The target is a DUF1127 domain-containing protein from Rhodobacterales.

Target sequence: MAYANITEHLGHGLTARIRTALDAYKAARTQRAEYRRTVDELSNLSDRELTDLGLGRYDIPEVARRHVYGH

Starting antibody Fv, with heavy (HC) and light (LC) chains each numbered sequentially: VH: QVQLQESGPGLVKPSETLSLTCSVSGASISGRNLIWIRQPAGKGLEWIGRFGRFGVINYNPSLRSRVTMSVDTSKNQFSLKLTSVTAADTAVYYCARDRKEYPSGSGLGYWGQGTLVTVSS VL: DIQMTQSPATLSASVGDRVSITCRASQSIDDYLAWYQQKPGKAPKLLIYKASTLQSGVPSRFSGSGSGSEFTLTISSLQPDDFAIYYCQQSYGGRYTFGQGTKVEIK

In silico complex, binder last:
């Protein structure tokens, strides 16, 4: 009556793992693109604009990292 | 027209956490300098913190260990938490925003009306 | 942190007077200086930003001058609406510090 098909059970678990891996890959790719964009935007700011943010130019990599990755 | 409105409990017990939210209408808060300021009765203005573009945050050093700011762009709101409050934290609290969308650093052009928070047993 | 010192603490003047309020920074802040007016029970109102630029809608009798560490707010001919408390505020390096305030009151 309510017995799960072993093939169906394994198929669902494998499909879920593949979707999880693809989602993680897409998220990582999106974060790398956002990091590069953030670095480019910060690098194009004038010295005055960076000072408005409380930054020096050598702070840019760290700030972009924290903005995109949270650490 | 940009408008800011503070909200939160007007009375907080000593040692607890003060929580306030600023709701903004008329413009997006994304990419703006977002500021909290307070003023005890009969006293001057005291800057609490600034949440800036790219998530760069600066806090008043005298409050840094107790203060946290956060932003919710989906609700167009930003918030203040101040922990371990005492009577010295009783003040009118203002939220504010810089006058220009970008670049910033051009003065605080928009202010909320202020909300009194009293710390009392 | 940058200290902002305003003087005088209180200024007594008559309508029509030219008045000046001075603000000094403990280090150079370039032109990262703003001036605000505050009336009782109200939020501060921006008057001047970038040391000398007049905010839209502010009467031209208000002017700001200075750069580096010394700044002045001037009201060329004081009006009844100008009796209030005035604050300077620096924003250099993304940190905001206010002066103690100057109360302008009727002589």
């Amino acid at each position: 009556m309510a017995y799960a098909n072993i093939t169906e059970h394994l198929g669902h678990g494998l499909t879920a793992r593949i979707r999880t891996a693809l989602d993680a890959y897409k998220a990582a790719r999106t974060q790398r693109a956002e990091y590069r964009r953030t670095v480019d935007e910060l690098s194009n700011l004038s010295d005055r604009e960076l000072t408005d943010l409380g930054l020096g130019r050598y702070d840019i990599p760290e700030v972009a990292r924290r903005h995109v990755y949270g650490h | 027209q940009v408008q800011l409105q503070e909200s939160g409990p007007g009375l907080v017990k000593p040692s607890e956490t003060l929580s306030l939210t600023c709701s903004v209408s008329g413009a997006s808060i994304s990419g703006r300098n977002l500021i909290w300021i307070r003023q005890p009765a009969g006293k001057g203005l005291e800057w609490i913190g600034r949440f800036g573009r790219f998530g760069v945050i600066n806090y008043n050093p005298s409050l840094r260990s107790r203060v946290t700011m956060s932003v919710d762009t989906s609700k167009n709101q930003f918030s203040l938490k101040l922990t371990s409050v005492t009577a010295a934290d009783t003040a009118v609290y203002y939220c504010a925003r810089d006058r220009k969308e970008y670049p910033s650093g051009s003065g605080l052009g928009y202010w909320g009306q202020g909300t009194l928070v009293t710390v009392s047993s | 942190d940058i200290q902002m010192t305003q003087s005088p603490a209180t200024l007594s003047a008559s309508v029509g007077d030219r008045v000046s309020i001075t603000c000094r920074a403990s280090q150079s802040i370039d032109d990262y200086l703003a001036w605000y007016q505050q009336k009782p029970g109200k939020a501060p109102k921006l008057l001047i930003y970038k040391a000398s630029t007049l905010q839209s809608g502010v009467p031209s009798r208000f002017s700001g001058s200075g750069s580096g560490s010394e700044f002045t707010l001037t009201i060329s001919s004081l009006q009844p609406d100008d009796f209030a408390i005035y604050y300077c505020q620096q924003s250099y390096g993304g940190r905001y510090t206010f002066g103690q305030g100057t109360k302008v009151e009727i002589k």

All structures are computed, and so is every verdict on whether a mutation helps, harms or preserves binding; none is measured.

The first mutant is HC P103D, in CDR-H3, where the proline rests against target E49. The mutation is predicted to be tolerated, and the starting design remains the incumbent. The aspartate lies near the like charge of target D52, apparently at little cost.

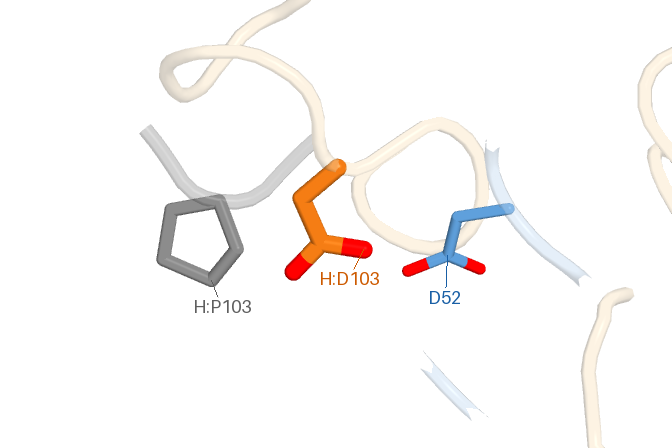
HC P103D near target D52, with the old side chain gray, the new one orange and target residues blue. In every panel, a dashed line is a polar contact in that particular model; the description keeps to bonds found in a majority of the models.

LC G94R replaces a CDR-L3 glycine that grazes target T51, D52 and G54. It is predicted to destabilize the complex. No reliable pose emerges, so we can only infer that arginine is too large for this spot.

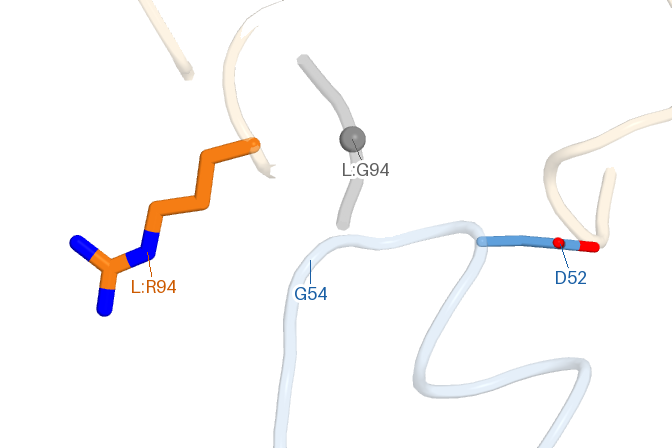
LC G94R overlaid on the incumbent's pose, with target D52 and G54.

Next comes HC Y102F + LC Y32A + LC G94Q. HC Y102 lies against target L45, LC Y32 packs on target R48 and D52 and hydrogen-bonds to the latter, and LC G94 makes only glancing contact. The combination is predicted to be damaging. Its pose is uncertain; losing the LC 32 ring is a plausible cause, but the mutations cannot be separated.

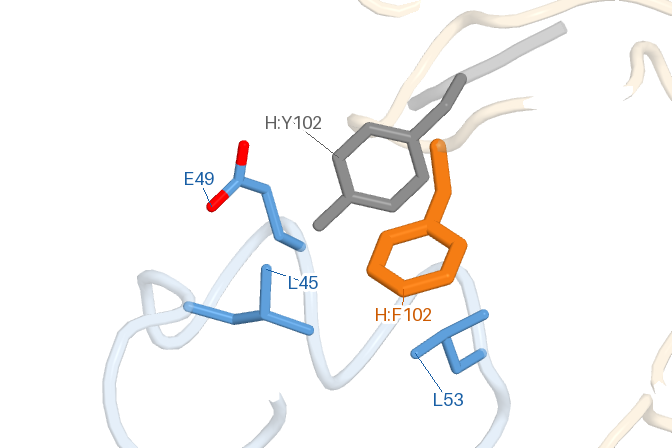
HC Y102F with target L45, E49 and L53.

HC R50D reverses the charge of a CDR-H2 arginine that hydrogen-bonds to the backbone of target L53. Destabilization is predicted, with no dependable pose. A short carboxylate cannot donate that bond and would probably be unwelcome near target D52.

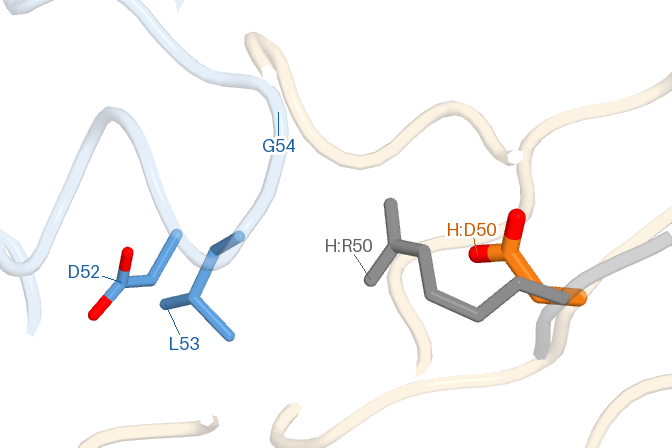
HC R50D with target D52, L53 and G54.

HC G105N + LC G93L enlarges two glycines, the first brushing target D52 and the second T51 and G54. The pair is predicted to be damaging. The model cannot place this mutant confidently, and either side chain could be responsible.

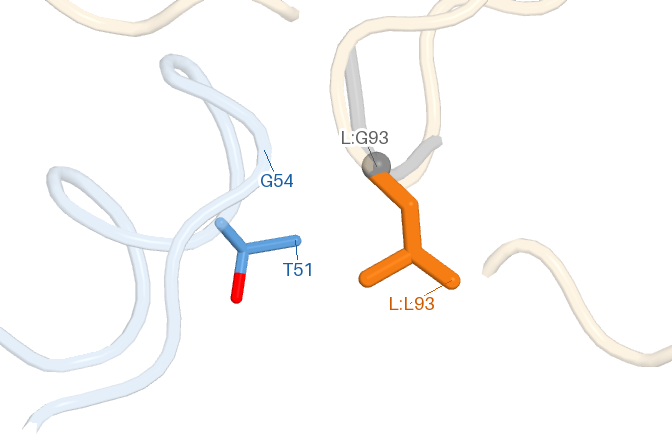
LC G93L overlaid on the incumbent's pose, with target T51 and G54.

In HC G55D, the CDR-H2 glycine being replaced only skims target H67. This mutation is predicted to be advantageous and gives a new incumbent. The aspartate hydrogen-bonds to H67, and the likely benefit is a polar partner for the imidazole, which glycine cannot supply.

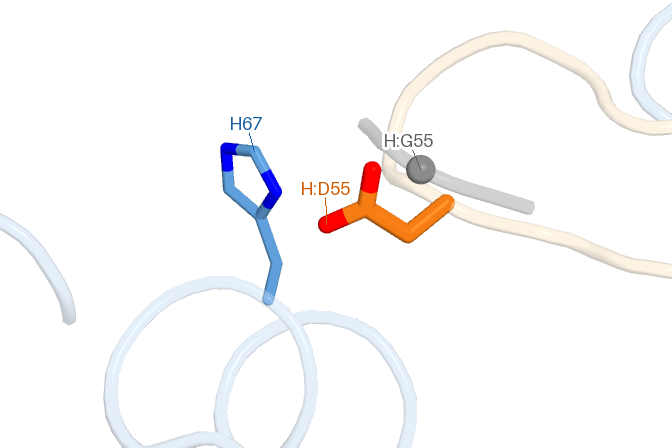
HC G55D with target H67.

HC F54Y + HC R99E + HC P103D follows. HC F54 sits against target T38, L42, L53 and H67, HC R99 has no persistent contact, and HC P103 now just brushes target E49 and D52. Together the mutations are predicted to stabilize the complex, and all are carried forward. The tyrosine keeps the packing and adds a hydrogen bond to target E41, while HC R50 gains one to the backbone of target D52. Neither new acid touches the target steadily, and no single mutation can claim the gain.

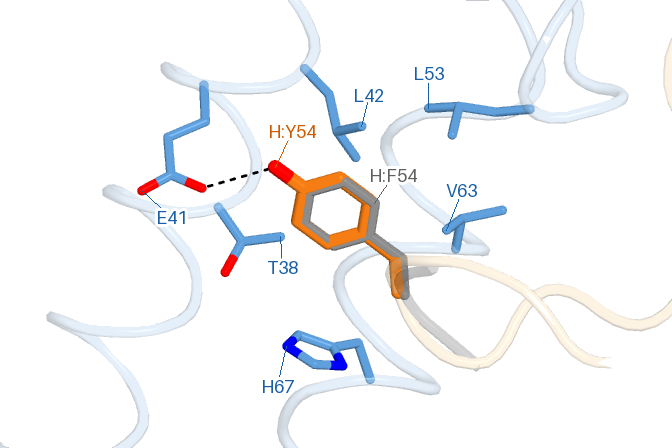
HC F54Y with target T38, E41, L42, L53, V63 and H67.

HC Y54F + HC V56R removes the hydroxyl bonded to target E41 and replaces a valine nestled against target L55 and V63. This mutant is predicted to be severely damaging and has no trustworthy pose. Since earlier incumbents accommodated HC F54, suspicion falls on the arginine, which brings a long, charged side chain to a hydrophobic patch.

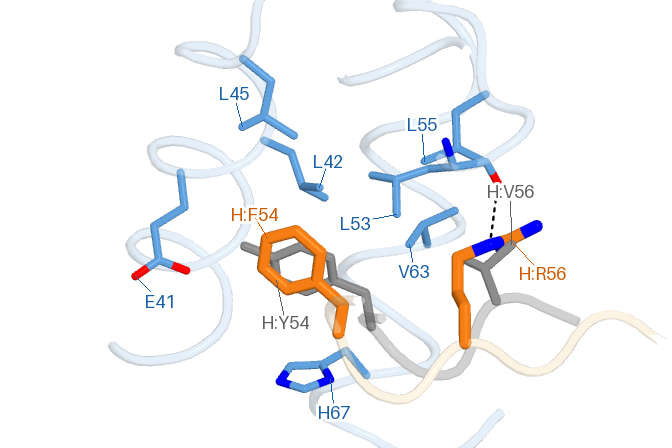
HC Y54F + HC V56R with target E41, L42, L45, L53, L55, V63 and H67.

HC G52A adds a methyl group to a CDR-H2 residue with no steady target contact. The prediction is a more stable complex, so this becomes the incumbent. The alanine lightly touches target L53, while packing is lost between HC R53 and target L53 and between HC V56 and target V63. These contacts hardly explain the gain; alanine may stiffen the loop.

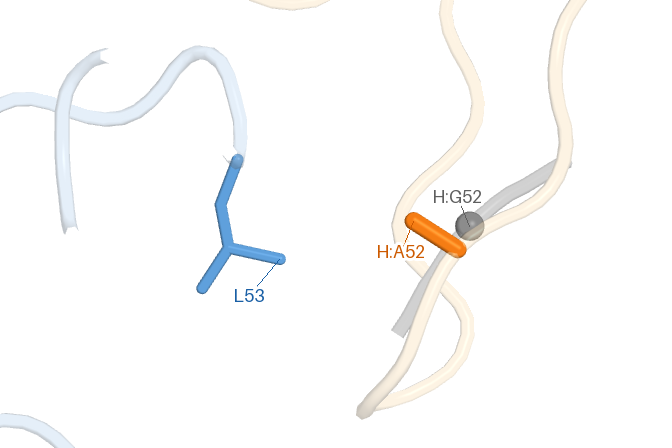
HC G52A with target L53.

HC Y54F + LC Y32F strips the hydroxyl from two packed rings. HC Y54 hydrogen-bonds to target E41, and LC Y32 now hydrogen-bonds to target R48 while lying against R48 and D52. The pair is predicted to be advantageous and is adopted. HC F54 packs on target T38, E41, L42 and H67, and LC F32 on target R48, T51 and D52. HC S104 also settles against R48 and bonds to it through its own backbone. Packing seems to matter more than the hydroxyls, though this mutant cannot show which ring helps.

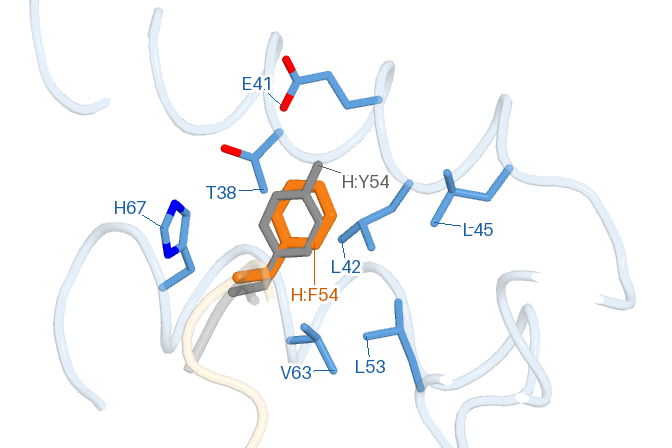
HC Y54F with target T38, E41, L42, L45, L53, V63 and H67.

HC F54Y + HC Y102G + LC G93L alters the ring on target T38, E41, L42 and H67, a tyrosine now without steady contact, and a glycine whose backbone hydrogen-bonds to that of target T51. The set is predicted to be tolerated, leaving the incumbent in place. HC Y54 regains its bond to E41, HC G102 stays clear of the target, and LC L93 keeps the backbone bond while packing on target T51 and G54. Opposing effects could be cancelling.

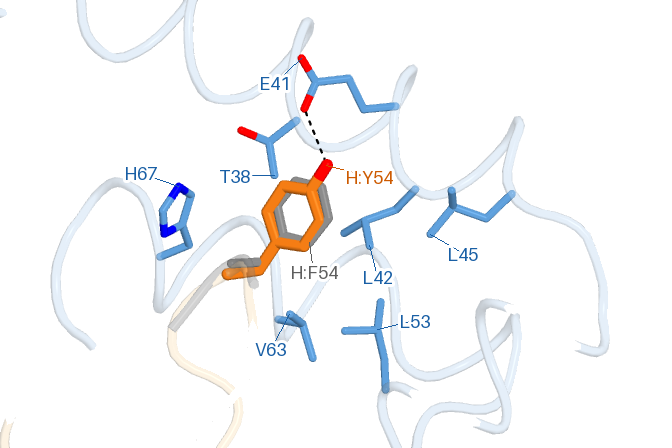
HC F54Y with target T38, E41, L42, L45, L53, V63 and H67.

HC S104G trims a serine that contacts target R48 and D52 and bonds to R48 through its backbone. The predicted effect is neutral, and serine stays. Glycine preserves the backbone bond, while HC N33 and the HC G105 backbone gain hydrogen bonds to D52. These may make up for the lost side-chain packing.

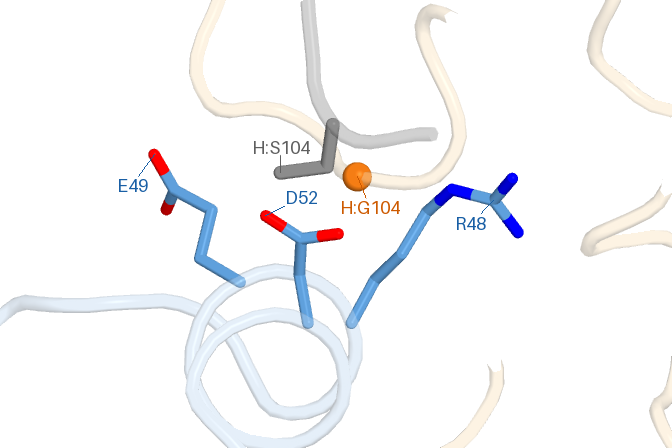
HC S104G with target R48, E49 and D52.

HC D55G + LC Y92F removes the aspartate bonded to target H67 and the hydroxyl of a ring resting on target T51. This is predicted to destabilize the complex. LC F92 still packs on T51, whereas HC G55 merely grazes H67, although the HC F54 backbone picks up a bond to it. Given the earlier gain from HC G55D alone, the missing aspartate is the likelier cause.

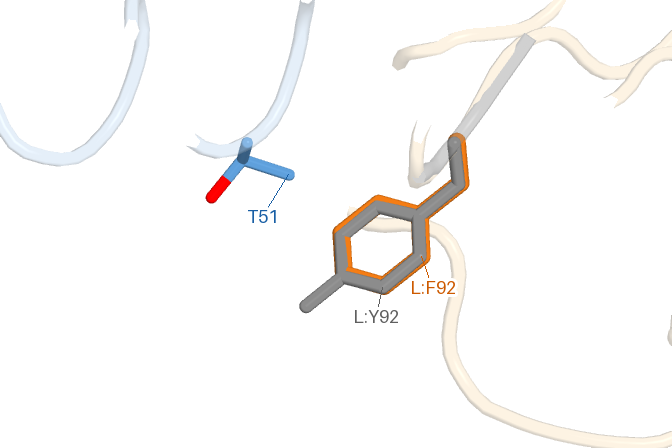
LC Y92F with target T51.

HC F54M + HC S104Y + LC G94Y changes the ring beside target L42 and H67, the serine against target R48 and D52, and the glycine skirting target T51 through G54. Strong destabilization is predicted, and no convincing pose is found. Methionine gives up a flat packing face and the tyrosines may crowd tight spaces, but the blame cannot be divided.

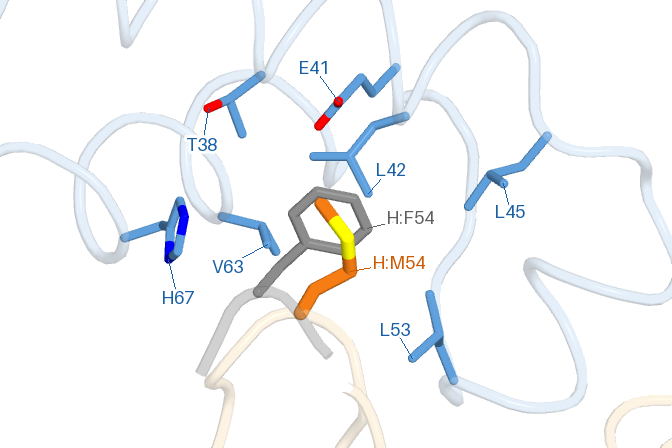
HC F54M overlaid on the incumbent's pose, with target T38, E41, L42, L45, L53, V63 and H67.

LC G93L now appears alone, at the glycine whose backbone pairs with target T51. It is predicted to be damaging. Leucine keeps that bond and packs on target T51 and G54, but HC S104 loses its packing and trades its bond to target R48 for one to D52, and HC D103 approaches the like charge of D52. The added bulk seems to displace CDR-H3, a cost that the accompanying mutations may have offset in the tolerated triple mutant.

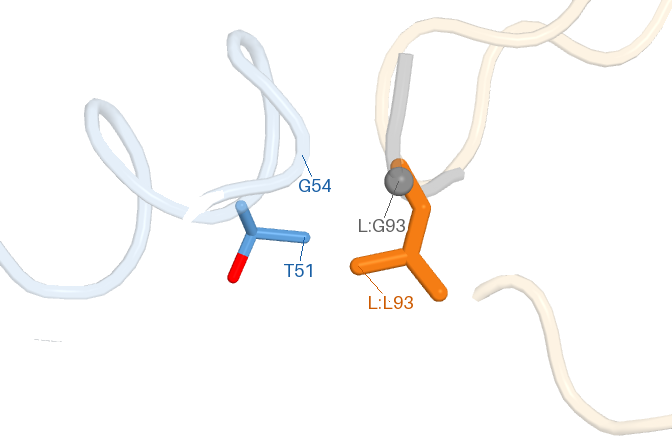
LC G93L with target T51 and G54.

LC F32L replaces the ring spanning target R48, T51 and D52. The complex is predicted to be less stable. Leucine only brushes R48 and D52, and HC S104 loses its hold on both, suggesting that hydrophobicity without a broad ring is insufficient.

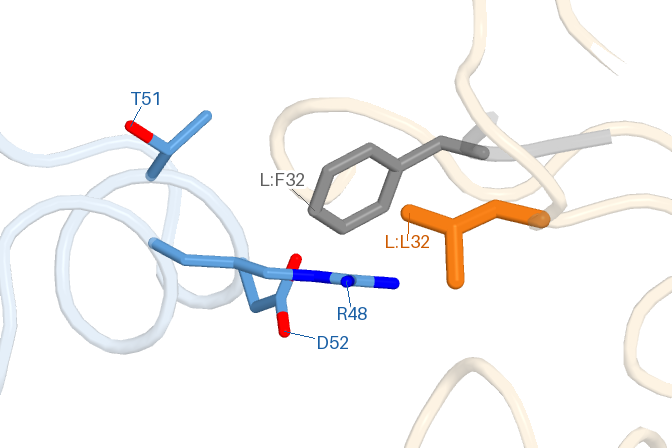
LC F32L with target R48, T51 and D52.

LC F32Y restores the hydroxyl to that same ring. It is predicted to be damaging. Tyrosine keeps the packing and hydrogen-bonds to target D52 and the R48 backbone, yet HC S104 loses R48 and HC D103 nears D52. The hydroxyl's bonds apparently do not repay the disturbance to CDR-H3. This isolated reversal supports LC Y32F as a contributor to the earlier paired gain.

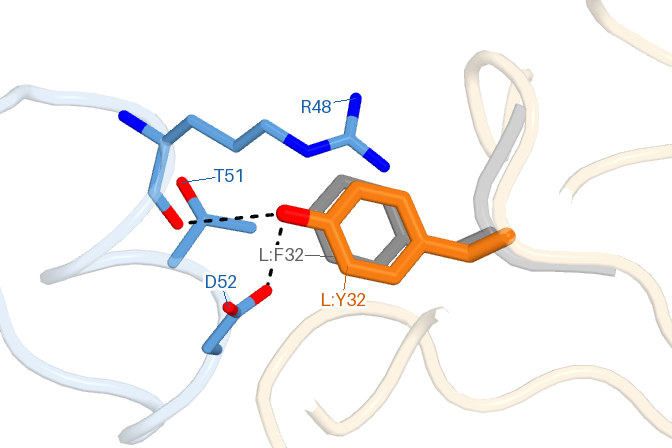
LC F32Y with target R48, T51 and D52.

The best design carries HC G52A + HC G55D + HC R99E + HC P103D + LC Y32F. It is predicted to bind far better than the start, with moderate confidence in the modelled interface.

Its sequence: VH: QVQLQESGPGLVKPSETLSLTCSVSGASISGRNLIWIRQPAGKGLEWIGRFARFDVINYNPSLRSRVTMSVDTSKNQFSLKLTSVTAADTAVYYCARDEKEYDSGSGLGYWGQGTLVTVSS VL: DIQMTQSPATLSASVGDRVSITCRASQSIDDFLAWYQQKPGKAPKLLIYKASTLQSGVPSRFSGSGSGSEFTLTISSLQPDDFAIYYCQQSYGGRYTFGQGTKVEIK

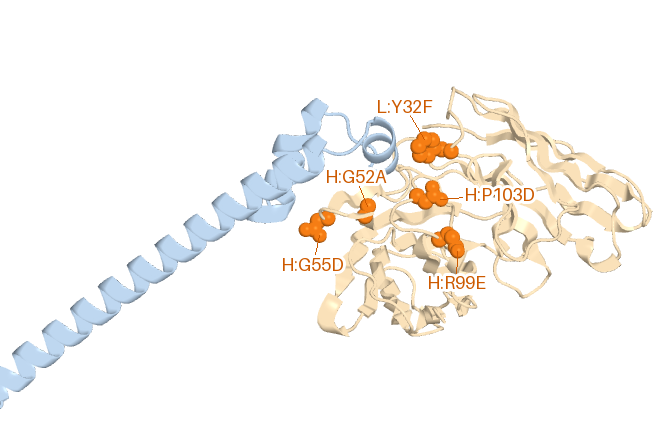
The final complex, with the target pale blue, the binder pale orange and side chains that differ from the start as orange spheres.

The predictions favor a binder that covers two neighboring patches. On the first, they favor an aromatic ring at HC 54, phenylalanine or tyrosine, against target T38, E41, L42 and H67. Beside it belong an aspartate at HC 55 to bond with H67, a compact hydrophobic residue at HC 56 against target L55, and alanine rather than glycine at HC 52.

On the second patch, from target R48 to L53, they favor phenylalanine at LC 32 and a small residue at HC 104 whose backbone can reach R48. Arginine at HC 50 bonds to the target backbone at D52 and L53, and glycine at LC 93 to that at T51. LC D31 forms a salt bridge with R48 and LC Y92 packs on T51, though neither was tested alone.

The predictions disfavor an acid at HC 50, leucine or tyrosine at LC 32, bulk at LC 93 or 94, and probably arginine at HC 56. An added contact is worth having only if it leaves the neighboring loops well seated.